# Substitutions in an antibody Fv against a NUDIX domain-containing protein

The target was a NUDIX domain-containing protein from a Clostridiales bacterium.

Target sequence: MTWAEGLRAPIQTDKALLRFDEEVDDGQLTYALIPSTHKGLWVWGQKAGKNTWEFPGGHIEPGETPEQAARRELNEESGAVDFTLTPLCTYSVRWILKDGGLDLPVYGKLFTADIQSFEPLRHEIARIAFFEGLPDTLSYPEIQPYLMQRVIAFRAAINT

Starting Fv: VH: EVQLEESGGGLVTPGGSLRLSCAASGYDIGYIDASWVRQTPEKRLEWVAFIHDGGDRTSYPDTVKGRFTISRDDAKNTLYLQMSSLQSEDTAMYYCTRIHGRYFAYWGRGTTLTVSS VL: QAVVTQESALTTSPGETVTLTCRSSTGAVTTSNYANWVQEKPDHLFTGLIGATSNRIAGVPVRFSGSLIGGKAALTITGAQTEDEAIYFCALWYSSPYVFGGGTKLTVL

Co-folded model of the target and the binder:
Amino acid sequence: MTWAEGLRAPIQTDKALLRFDEEVDDGQLTYALIPSTHKGLWVWGQKAGKNTWEFPGGHIEPGETPEQAARRELNEESGAVDFTLTPLCTYSVRWILKDGGLDLPVYGKLFTADIQSFEPLRHEIARIAFFEGLPDTLSYPEIQPYLMQRVIAFRAAINT
Amino acid sequence: EVQLEESGGGLVTPGGSLRLSCAASGYDIGYIDASWVRQTPEKRLEWVAFIHDGGDRTSYPDTVKGRFTISRDDAKNTLYLQMSSLQSEDTAMYYCTRIHGRYFAYWGRGTTLTVSS
Amino acid sequence: QAVVTQESALTTSPGETVTLTCRSSTGAVTTSNYANWVQEKPDHLFTGLIGATSNRIAGVPVRFSGSLIGGKAALTITGAQTEDEAIYFCALWYSSPYVFGGGTKLTVL
Repeated sequence: MTWAEGLRAPIQTDKALLRFDEEVDDGQLTYALIPSTHKGLWVWGQKAGKNTWEFPGGHIEPGETPEQAARRELNEESGAVDFTLTPLCTYSVRWILKDGGLDLPVYGKLFTADIQSFEPLRHEIARIAFFEGLPDTLSYPEIQPYLMQRVIAFRAAINT
Repeated sequence: EVQLEESGGGLVTPGGSLRLSCAASGYDIGYIDASWVRQTPEKRLEWVAFIHDGGDRTSYPDTVKGRFTISRDDAKNTLYLQMSSLQSEDTAMYYCTRIHGRYFAYWGRGTTLTVSS
Repeated sequence: QAVVTQESALTTSPGETVTLTCRSSTGAVTTSNYANWVQEKPDHLFTGLIGATSNRIAGVPVRFSGSLIGGKAALTITGAQTEDEAIYFCALWYSSPYVFGGGTKLTVL
């Protein structure tokens, strides 16, 4: 069984329902997320005053394409300067409400990048770090591991 | 059920300060964007503060920048709007609204601020 | 600053179809403006109806639909009901801030 076959179905965690390969117009996308590597290690950022780690990413601003947002967020949240950027898919998250119902879906575009060089951080991310996998404490533990798994499988599929 | 309840409104003289609260229930405010919106006596709606999920990215219109501060306490599931240097133009009904993927689906019932000498 | 313009008032009758519009001073409204429609009923009751141009919020009656028409955001009520008498605001997203329109008072007679 390939990881791709295990990821075709929705993923339900204690707090969220995730779907990959959604078919929505770019105008419905809220986020661009870019799980990225540098010299074979995963790049994680930490906001000032926080003890949790997160991938580069954030809101797509009005008037930006998803790719423009991904490039801007990479620079802002990791300091990335030279990088390759590859789109993967659209995904959705529905948070599970305290009464057990599902919230509205929010859509994002998943990218990956291989970052060659960095410049100093100047914004809300206070530091970056490099990990072989997941850090101990995640900002979004219900979604970040699964986004990373999707990227890992994508990268494996495109290697000859 | 998602519910938002504002409180802390009142009468303030010009130059004064006040803090509004918005108690959220039915969801975790740490995962969802939020905004404070006011309706003026002329019935115009104006946003006055925006806070991103995860907590420390905020935005303000120029009319209130430097005077208003949005914040939240995830342990109490509560949003705040700290207002200072209040002026008569700040008189309005103040609402918190949760913003999920740029949707204004859920609104509180509002709390009134009157700035008058 | 962008100005968002709506009709100040419209009148319709039960069972009729009515369309409210939302114009941007910066040019044609596109899906990149993530148009929202919000209903205000008496006693300051605000309810979200539509987001991202056309997406109906859960629990909103199917008679409410959102679209882009002629470079404007549009809210269409198909088969208006007396309970639809309300003020309807649109909001358009621009760089990080959004801007509300002035609101349309809909009367259903």

The site combined a hydrophobic patch (W95, L104, V106), a polar region around Y31, H59 and Y140, and exposed backbone at L29 and I60. Charged residues such as K47, K98 and D103 lay among them.

All structures and binding outcomes here were computed by a model, and none was measured in an experiment. Binder residues carry VH or VL, and other residues belong to the target. Numbering is sequential along each chain. Each design was made from the template, the best design up to that point.

## Design 1: VH A105T and VL T31S/Y94L

VH A105T with VL T31S/Y94L was predicted to boost binding over the starting Fv. VH T105 in CDR-H3 and VL L94 in CDR-L3 only grazed L104 and P62, respectively, as their predecessors had. VL S31 lost a faint contact with G27. Elsewhere, VH H100 traded its hydrogen bond to D103 for one to the P105 backbone. These small changes did not clearly explain the gain. The design became the template.

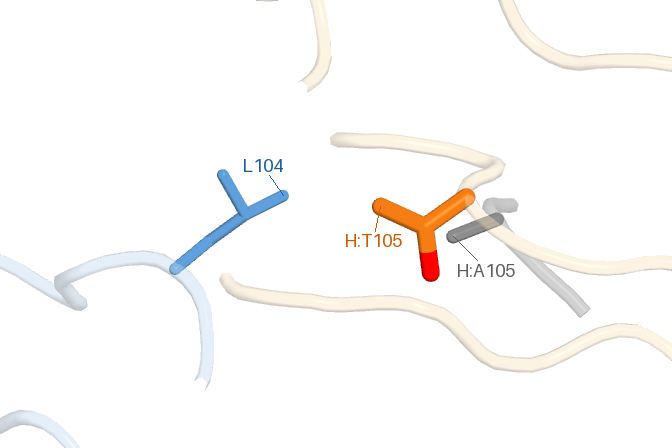
VH A105T is shown beside target L104, with the old side chain gray, the new one orange and the target blue. These views use one predicted model apiece and draw its polar contacts as dashes; the discussion ignores those that don't recur across predictions.

## Design 2: VH D33A and VL S31T

Combining VH D33A with VL S31T made the Fv less likely to bind, by the model. VH D33 in CDR-H1 had rested against H59 and hydrogen-bonded to it, whereas alanine made no stable contact. VL T31 merely brushed G27 again, so the missing carboxylate was the likelier cause.

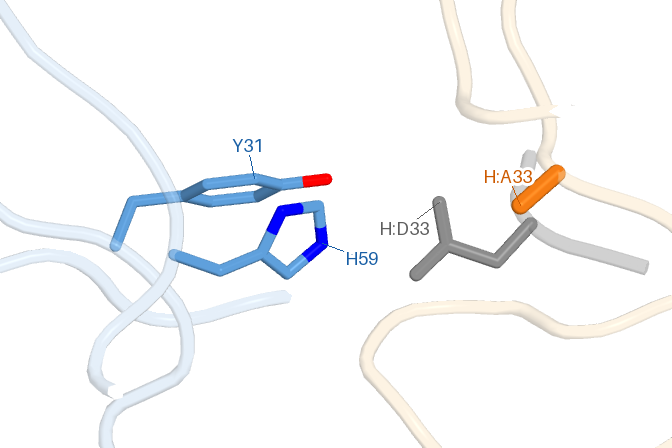
VH D33A is shown with target Y31 and H59.

## Design 3: VH D28E/H100N and VL S31T

VH D28E/H100N with VL S31T left predicted binding about the same. The longer VH E28 formed a salt bridge with K15 instead of K98. In CDR-H3, VH N100 kept histidine's contacts with V106 and the L104 backbone, and hydrogen-bonded to D103 in place of P105. A neutral amide apparently covered much of histidine's role. The template was retained.

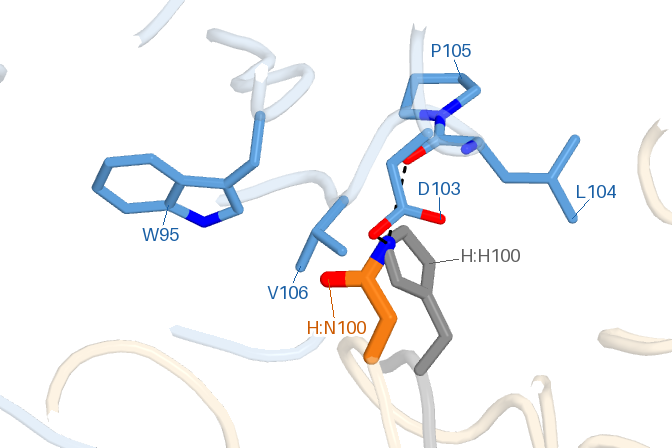
VH H100N is shown with target W95, D103, L104, P105 and V106.

## Design 4: VH T105K and VL A52H

The Fv carrying VH T105K and VL A52H was expected to be a weaker binder. In CDR-L2, VL H52 lay against Q28 and bonded to its backbone, where alanine had hardly reached. VH K105 still only grazed L104, and VH H100 lost its bond to P105. A charge beside hydrophobic L104 may have been costly, but neither substitution was tested alone.

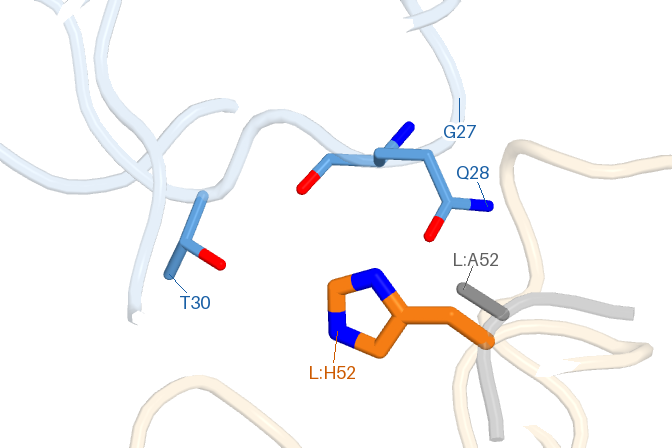
VL A52H is shown with target G27, Q28 and T30.

## Design 5: VH H100D and VL N55D

Together, VH H100D and VL N55D were predicted to diminish binding. VH D100 gave up histidine's backbone hydrogen bonds and its contact with V106, and placed a negative charge near D103. VL D55 preserved asparagine's interactions with Q28, which pointed to repulsion and lost contacts in CDR-H3 as the probable cause.

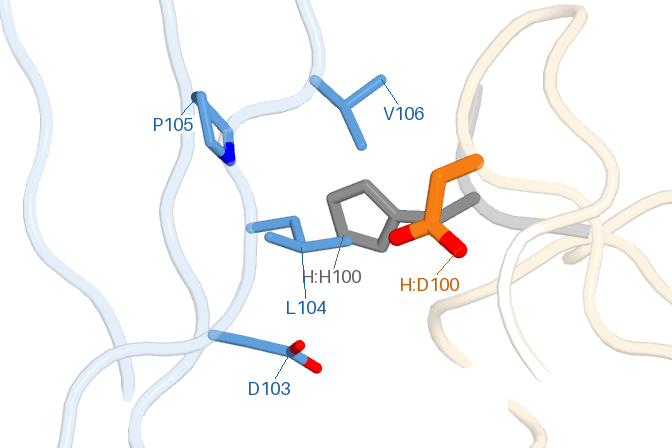
VH H100D is shown with target D103, L104, P105 and V106.

## Design 6: VH Y31F/D56W and VL Y34N

With VH Y31F/D56W and VL Y34N, the Fv was about as likely to bind as the template, by the model. VH F31 sat against W95 as tyrosine had, suggesting that the ring sufficed. VH W56 lost aspartate's salt bridge to K47 but also removed a like charge near E124, perhaps an even trade. VL N34 loosened the contact with G27. None was carried forward.

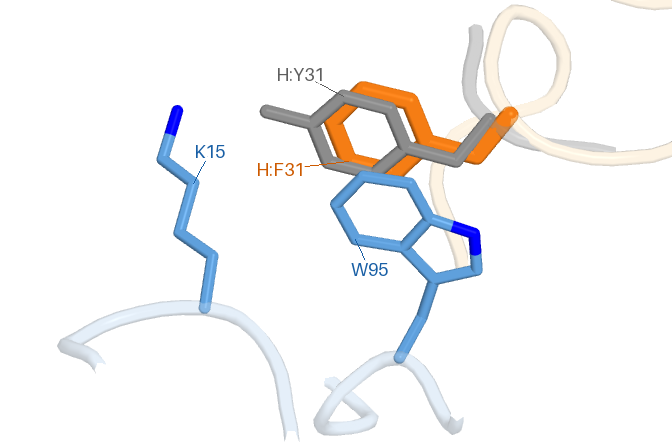
VH Y31F is shown with target K15 and W95.

## Design 7: VH R102L and VL S32R/W93Y

Predicted binding hardly moved with VH R102L and VL S32R/W93Y. Leucine could not reproduce the hydrogen bond from VH R102 to the I60 backbone. In possible compensation, VL R32 formed a salt bridge with D26 and bonded to the E64 backbone, where serine had only skimmed G63. VL Y93 lay against P62 as tryptophan had. The template stayed unchanged.

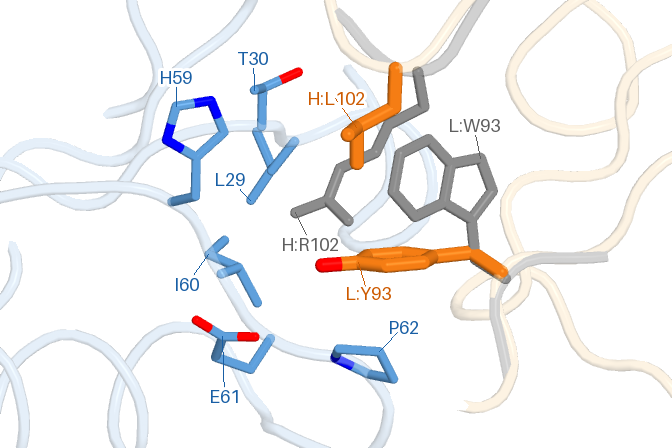
VH R102L and VL W93Y are shown with target residues including T30, I60 and P62.

## Design 8: VH G54F/R57E

VH G54F/R57E was expected to give a weaker binder. In CDR-H2, VH F54 met W95 and Y140, where glycine had offered little contact. VH E57 escaped arginine's proximity to R72, but lost the salt bridge to E61 and put a negative charge near E124. VH H52 also lost its hydrogen bond to H59. The charge reversal may have outweighed the added packing.

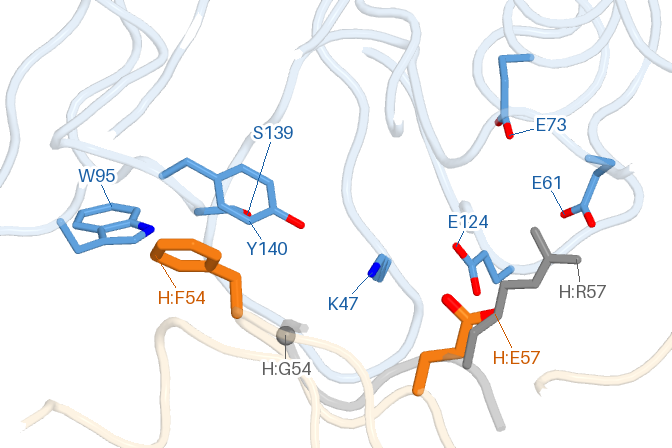
VH G54F/R57E is shown with target residues including E61, W95, E124 and Y140.

## Design 9: VH D28Y/H100W

By the model, VH D28Y/H100W was less likely to bind. VH Y28 lost the salt bridge to K98 and found no replacement. VH W100 spread across V93, W95, L104 and V106, keeping the backbone bond to L104 but not that to P105. Broader hydrophobic contact was therefore not enough, although which substitution did the harm remained unclear.

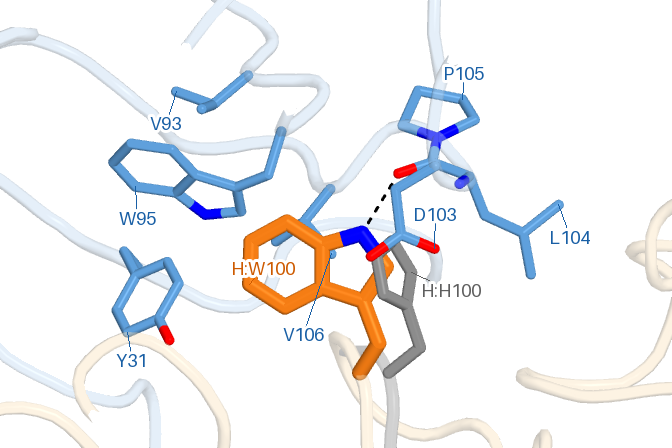
VH H100W is shown with target residues including V93, W95, L104 and V106.

## Design 10: VH D28T/G54Y

VH D28T/G54Y was predicted to boost binding. Where glycine had scarcely met the target, VH Y54 laid its ring against Y140 and hydrogen-bonded to E142, a bond that phenylalanine's side chain could not make. VH T28 gave up the salt bridge and only brushed K98. The tyrosine seemed the likelier contributor, though it was not tested alone. Both substitutions entered the template.

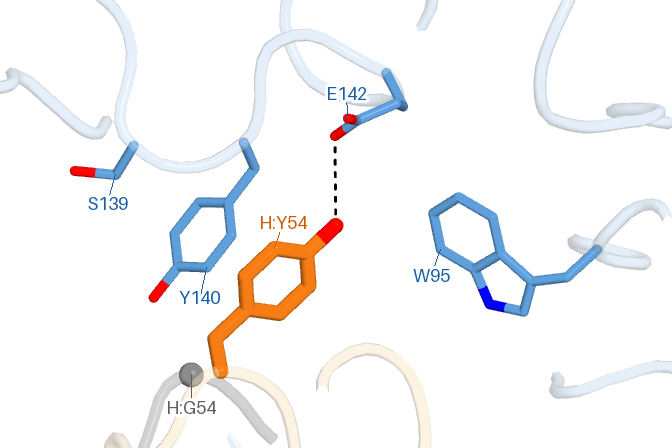
VH G54Y is shown with target W95, S139, Y140 and E142.

## Design 11: VH R57S and VL I57L

VH R57S with VL I57L was expected to be a weaker binder than the new template. VH S57 removed a like charge near R72 but made only slight contact with E124. VL L57 grazed L104 as isoleucine had. These local contacts explained little, though losses elsewhere, including the bond from VH R102 to the L29 backbone, may have mattered.

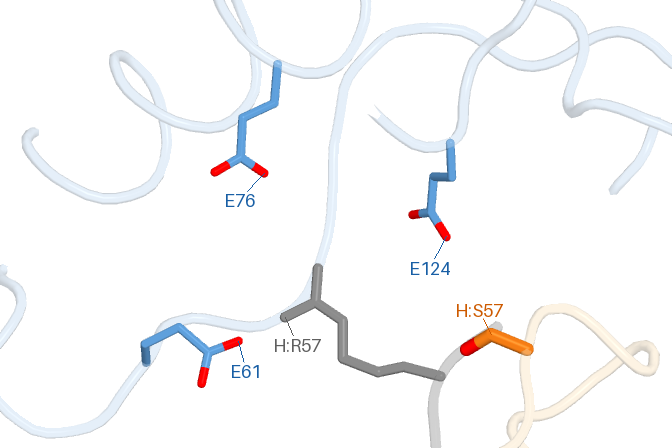
VH R57S is shown with target E61, E76 and E124.

## Design 12: VH Y31G/R102H and VL S31T

VH Y31G/R102H with VL S31T was predicted to diminish binding sharply. VH G31 lost tyrosine's contacts with W95 and E142. VH H102 leaned on T30 but lacked arginine's bonds to the L29 and I60 backbone, while VL T31 stayed marginal. The Fv also shifted on the target, plausibly because CDR-H1 and CDR-H3 lost anchors together.

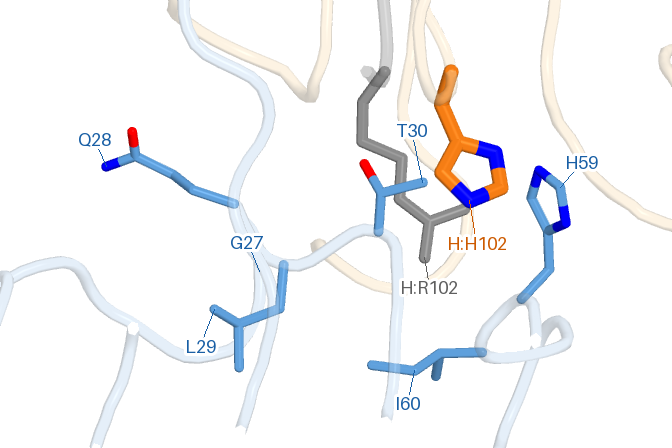
VH R102H is shown with target residues including L29, T30 and I60.

## Design 13: VH I29D/I32P/D33N

The VH I29D/I32P/D33N design was far less likely to bind, by the model. VH D29 gained a salt bridge to K15 from a previously unengaged position. VH P32 lost light contacts with W95 and D103, and VH N33 bonded to target Y31 instead of H59. Losing H59 probably hurt, and proline may have distorted CDR-H1.

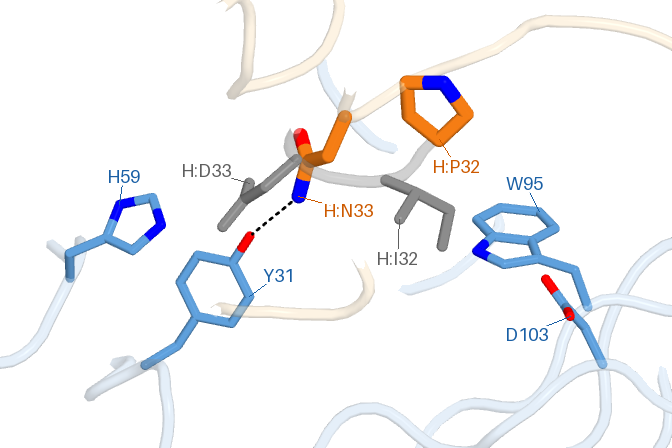
VH I32P/D33N is shown with target Y31, H59, W95 and D103.

## Design 14: VH Y31G/I32P

VH Y31G/I32P was expected to be a much weaker binder. The model could not place this Fv reliably, so its contacts were unknown. Removing the ring that had met W95 and E142, while setting flexible glycine beside rigid proline, plausibly cost CDR-H1 both contact and shape.

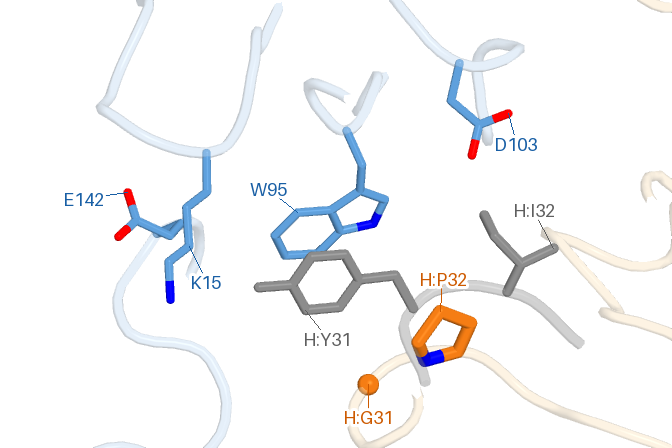
VH Y31G/I32P is shown with target K15, W95, D103 and E142.

## Design 15: VH D33E/D56Y

VH D33E/D56Y greatly diminished predicted binding. VH E33 hydrogen-bonded to H59 and target Y31 but no longer nestled against H59. VH Y56 exchanged the K47 salt bridge and Y140 hydrogen bond for packing with K47, K50 and S139 and a bond to T52. Meanwhile, VH D53 left target Y31 for K47 and Y140, coming close to the like-charged E54. The rearranged polar network apparently fitted less well.

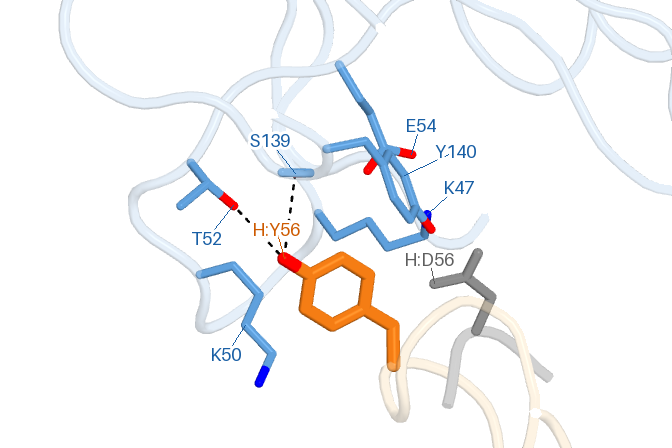
VH D56Y is shown with target K47, K50, T52, E54, S139 and Y140.

## Design 16: VH Y31H and VL W93Y

VH Y31H with VL W93Y was expected to bind about as well as the template. VH H31 lost the contacts with E142 but stayed against W95, and VL Y93 still met P62. Both positions seemed to accept another aromatic ring. Neither substitution was adopted.

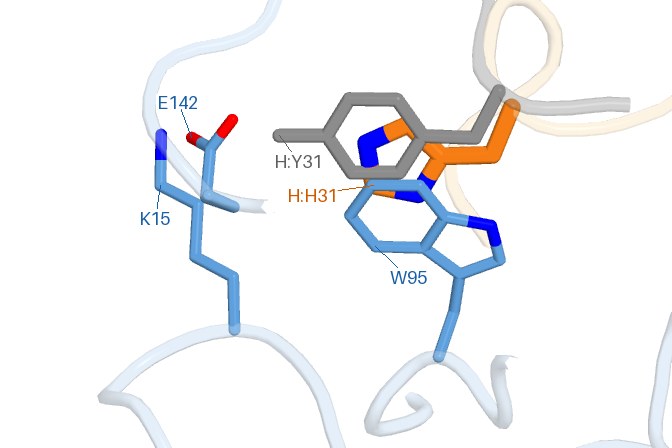
VH Y31H is shown with target K15, W95 and E142.

## VH D28T/G54Y/A105T and VL T31S/Y94L

Design 10, which included the substitutions of design 1, was the best overall. It was expected to be a much stronger binder than the starting Fv, although its interface was predicted with only moderate confidence.

Final Fv: VH: EVQLEESGGGLVTPGGSLRLSCAASGYTIGYIDASWVRQTPEKRLEWVAFIHDYGDRTSYPDTVKGRFTISRDDAKNTLYLQMSSLQSEDTAMYYCTRIHGRYFTYWGRGTTLTVSS VL: QAVVTQESALTTSPGETVTLTCRSSTGAVTSSNYANWVQEKPDHLFTGLIGATSNRIAGVPVRFSGSLIGGKAALTITGAQTEDEAIYFCALWLSSPYVFGGGTKLTVL

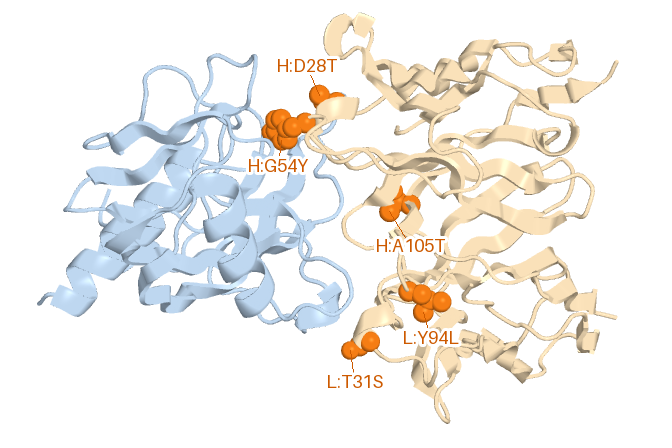
The final complex is shown with the target pale blue, the Fv pale orange and the side chains that differed from the start as orange spheres.

## What the target wanted from a binder

The predictions favored an interface carried mainly by VH, although substitutions always came in groups and individual roles were inferred. In CDR-H1, they favored an aromatic ring at VH 31 against W95 and aspartate at VH 33, which engaged H59 alongside VH H52. In CDR-H2, they favored tyrosine at VH 54 for Y140 and E142, with VH D53 bonded to target Y31 and arginine retained at VH 57.

In CDR-H3, histidine or asparagine at VH 100 suited the L104 backbone and V106, while VH R98 paired with D103. VH R102 bonded to exposed backbone, though leucine was tolerated in a design with new VL contacts. VL contributed a ring at position 93 against P62 and a hydrogen bond from VL N55 to Q28.

The predictions disfavored designs with glycine at VH 31, proline at VH 32, any tested replacement of VH D33 or VH R57, or aspartate or tryptophan at VH 100. Added contacts often failed to improve predicted binding when existing polar interactions were lost with them.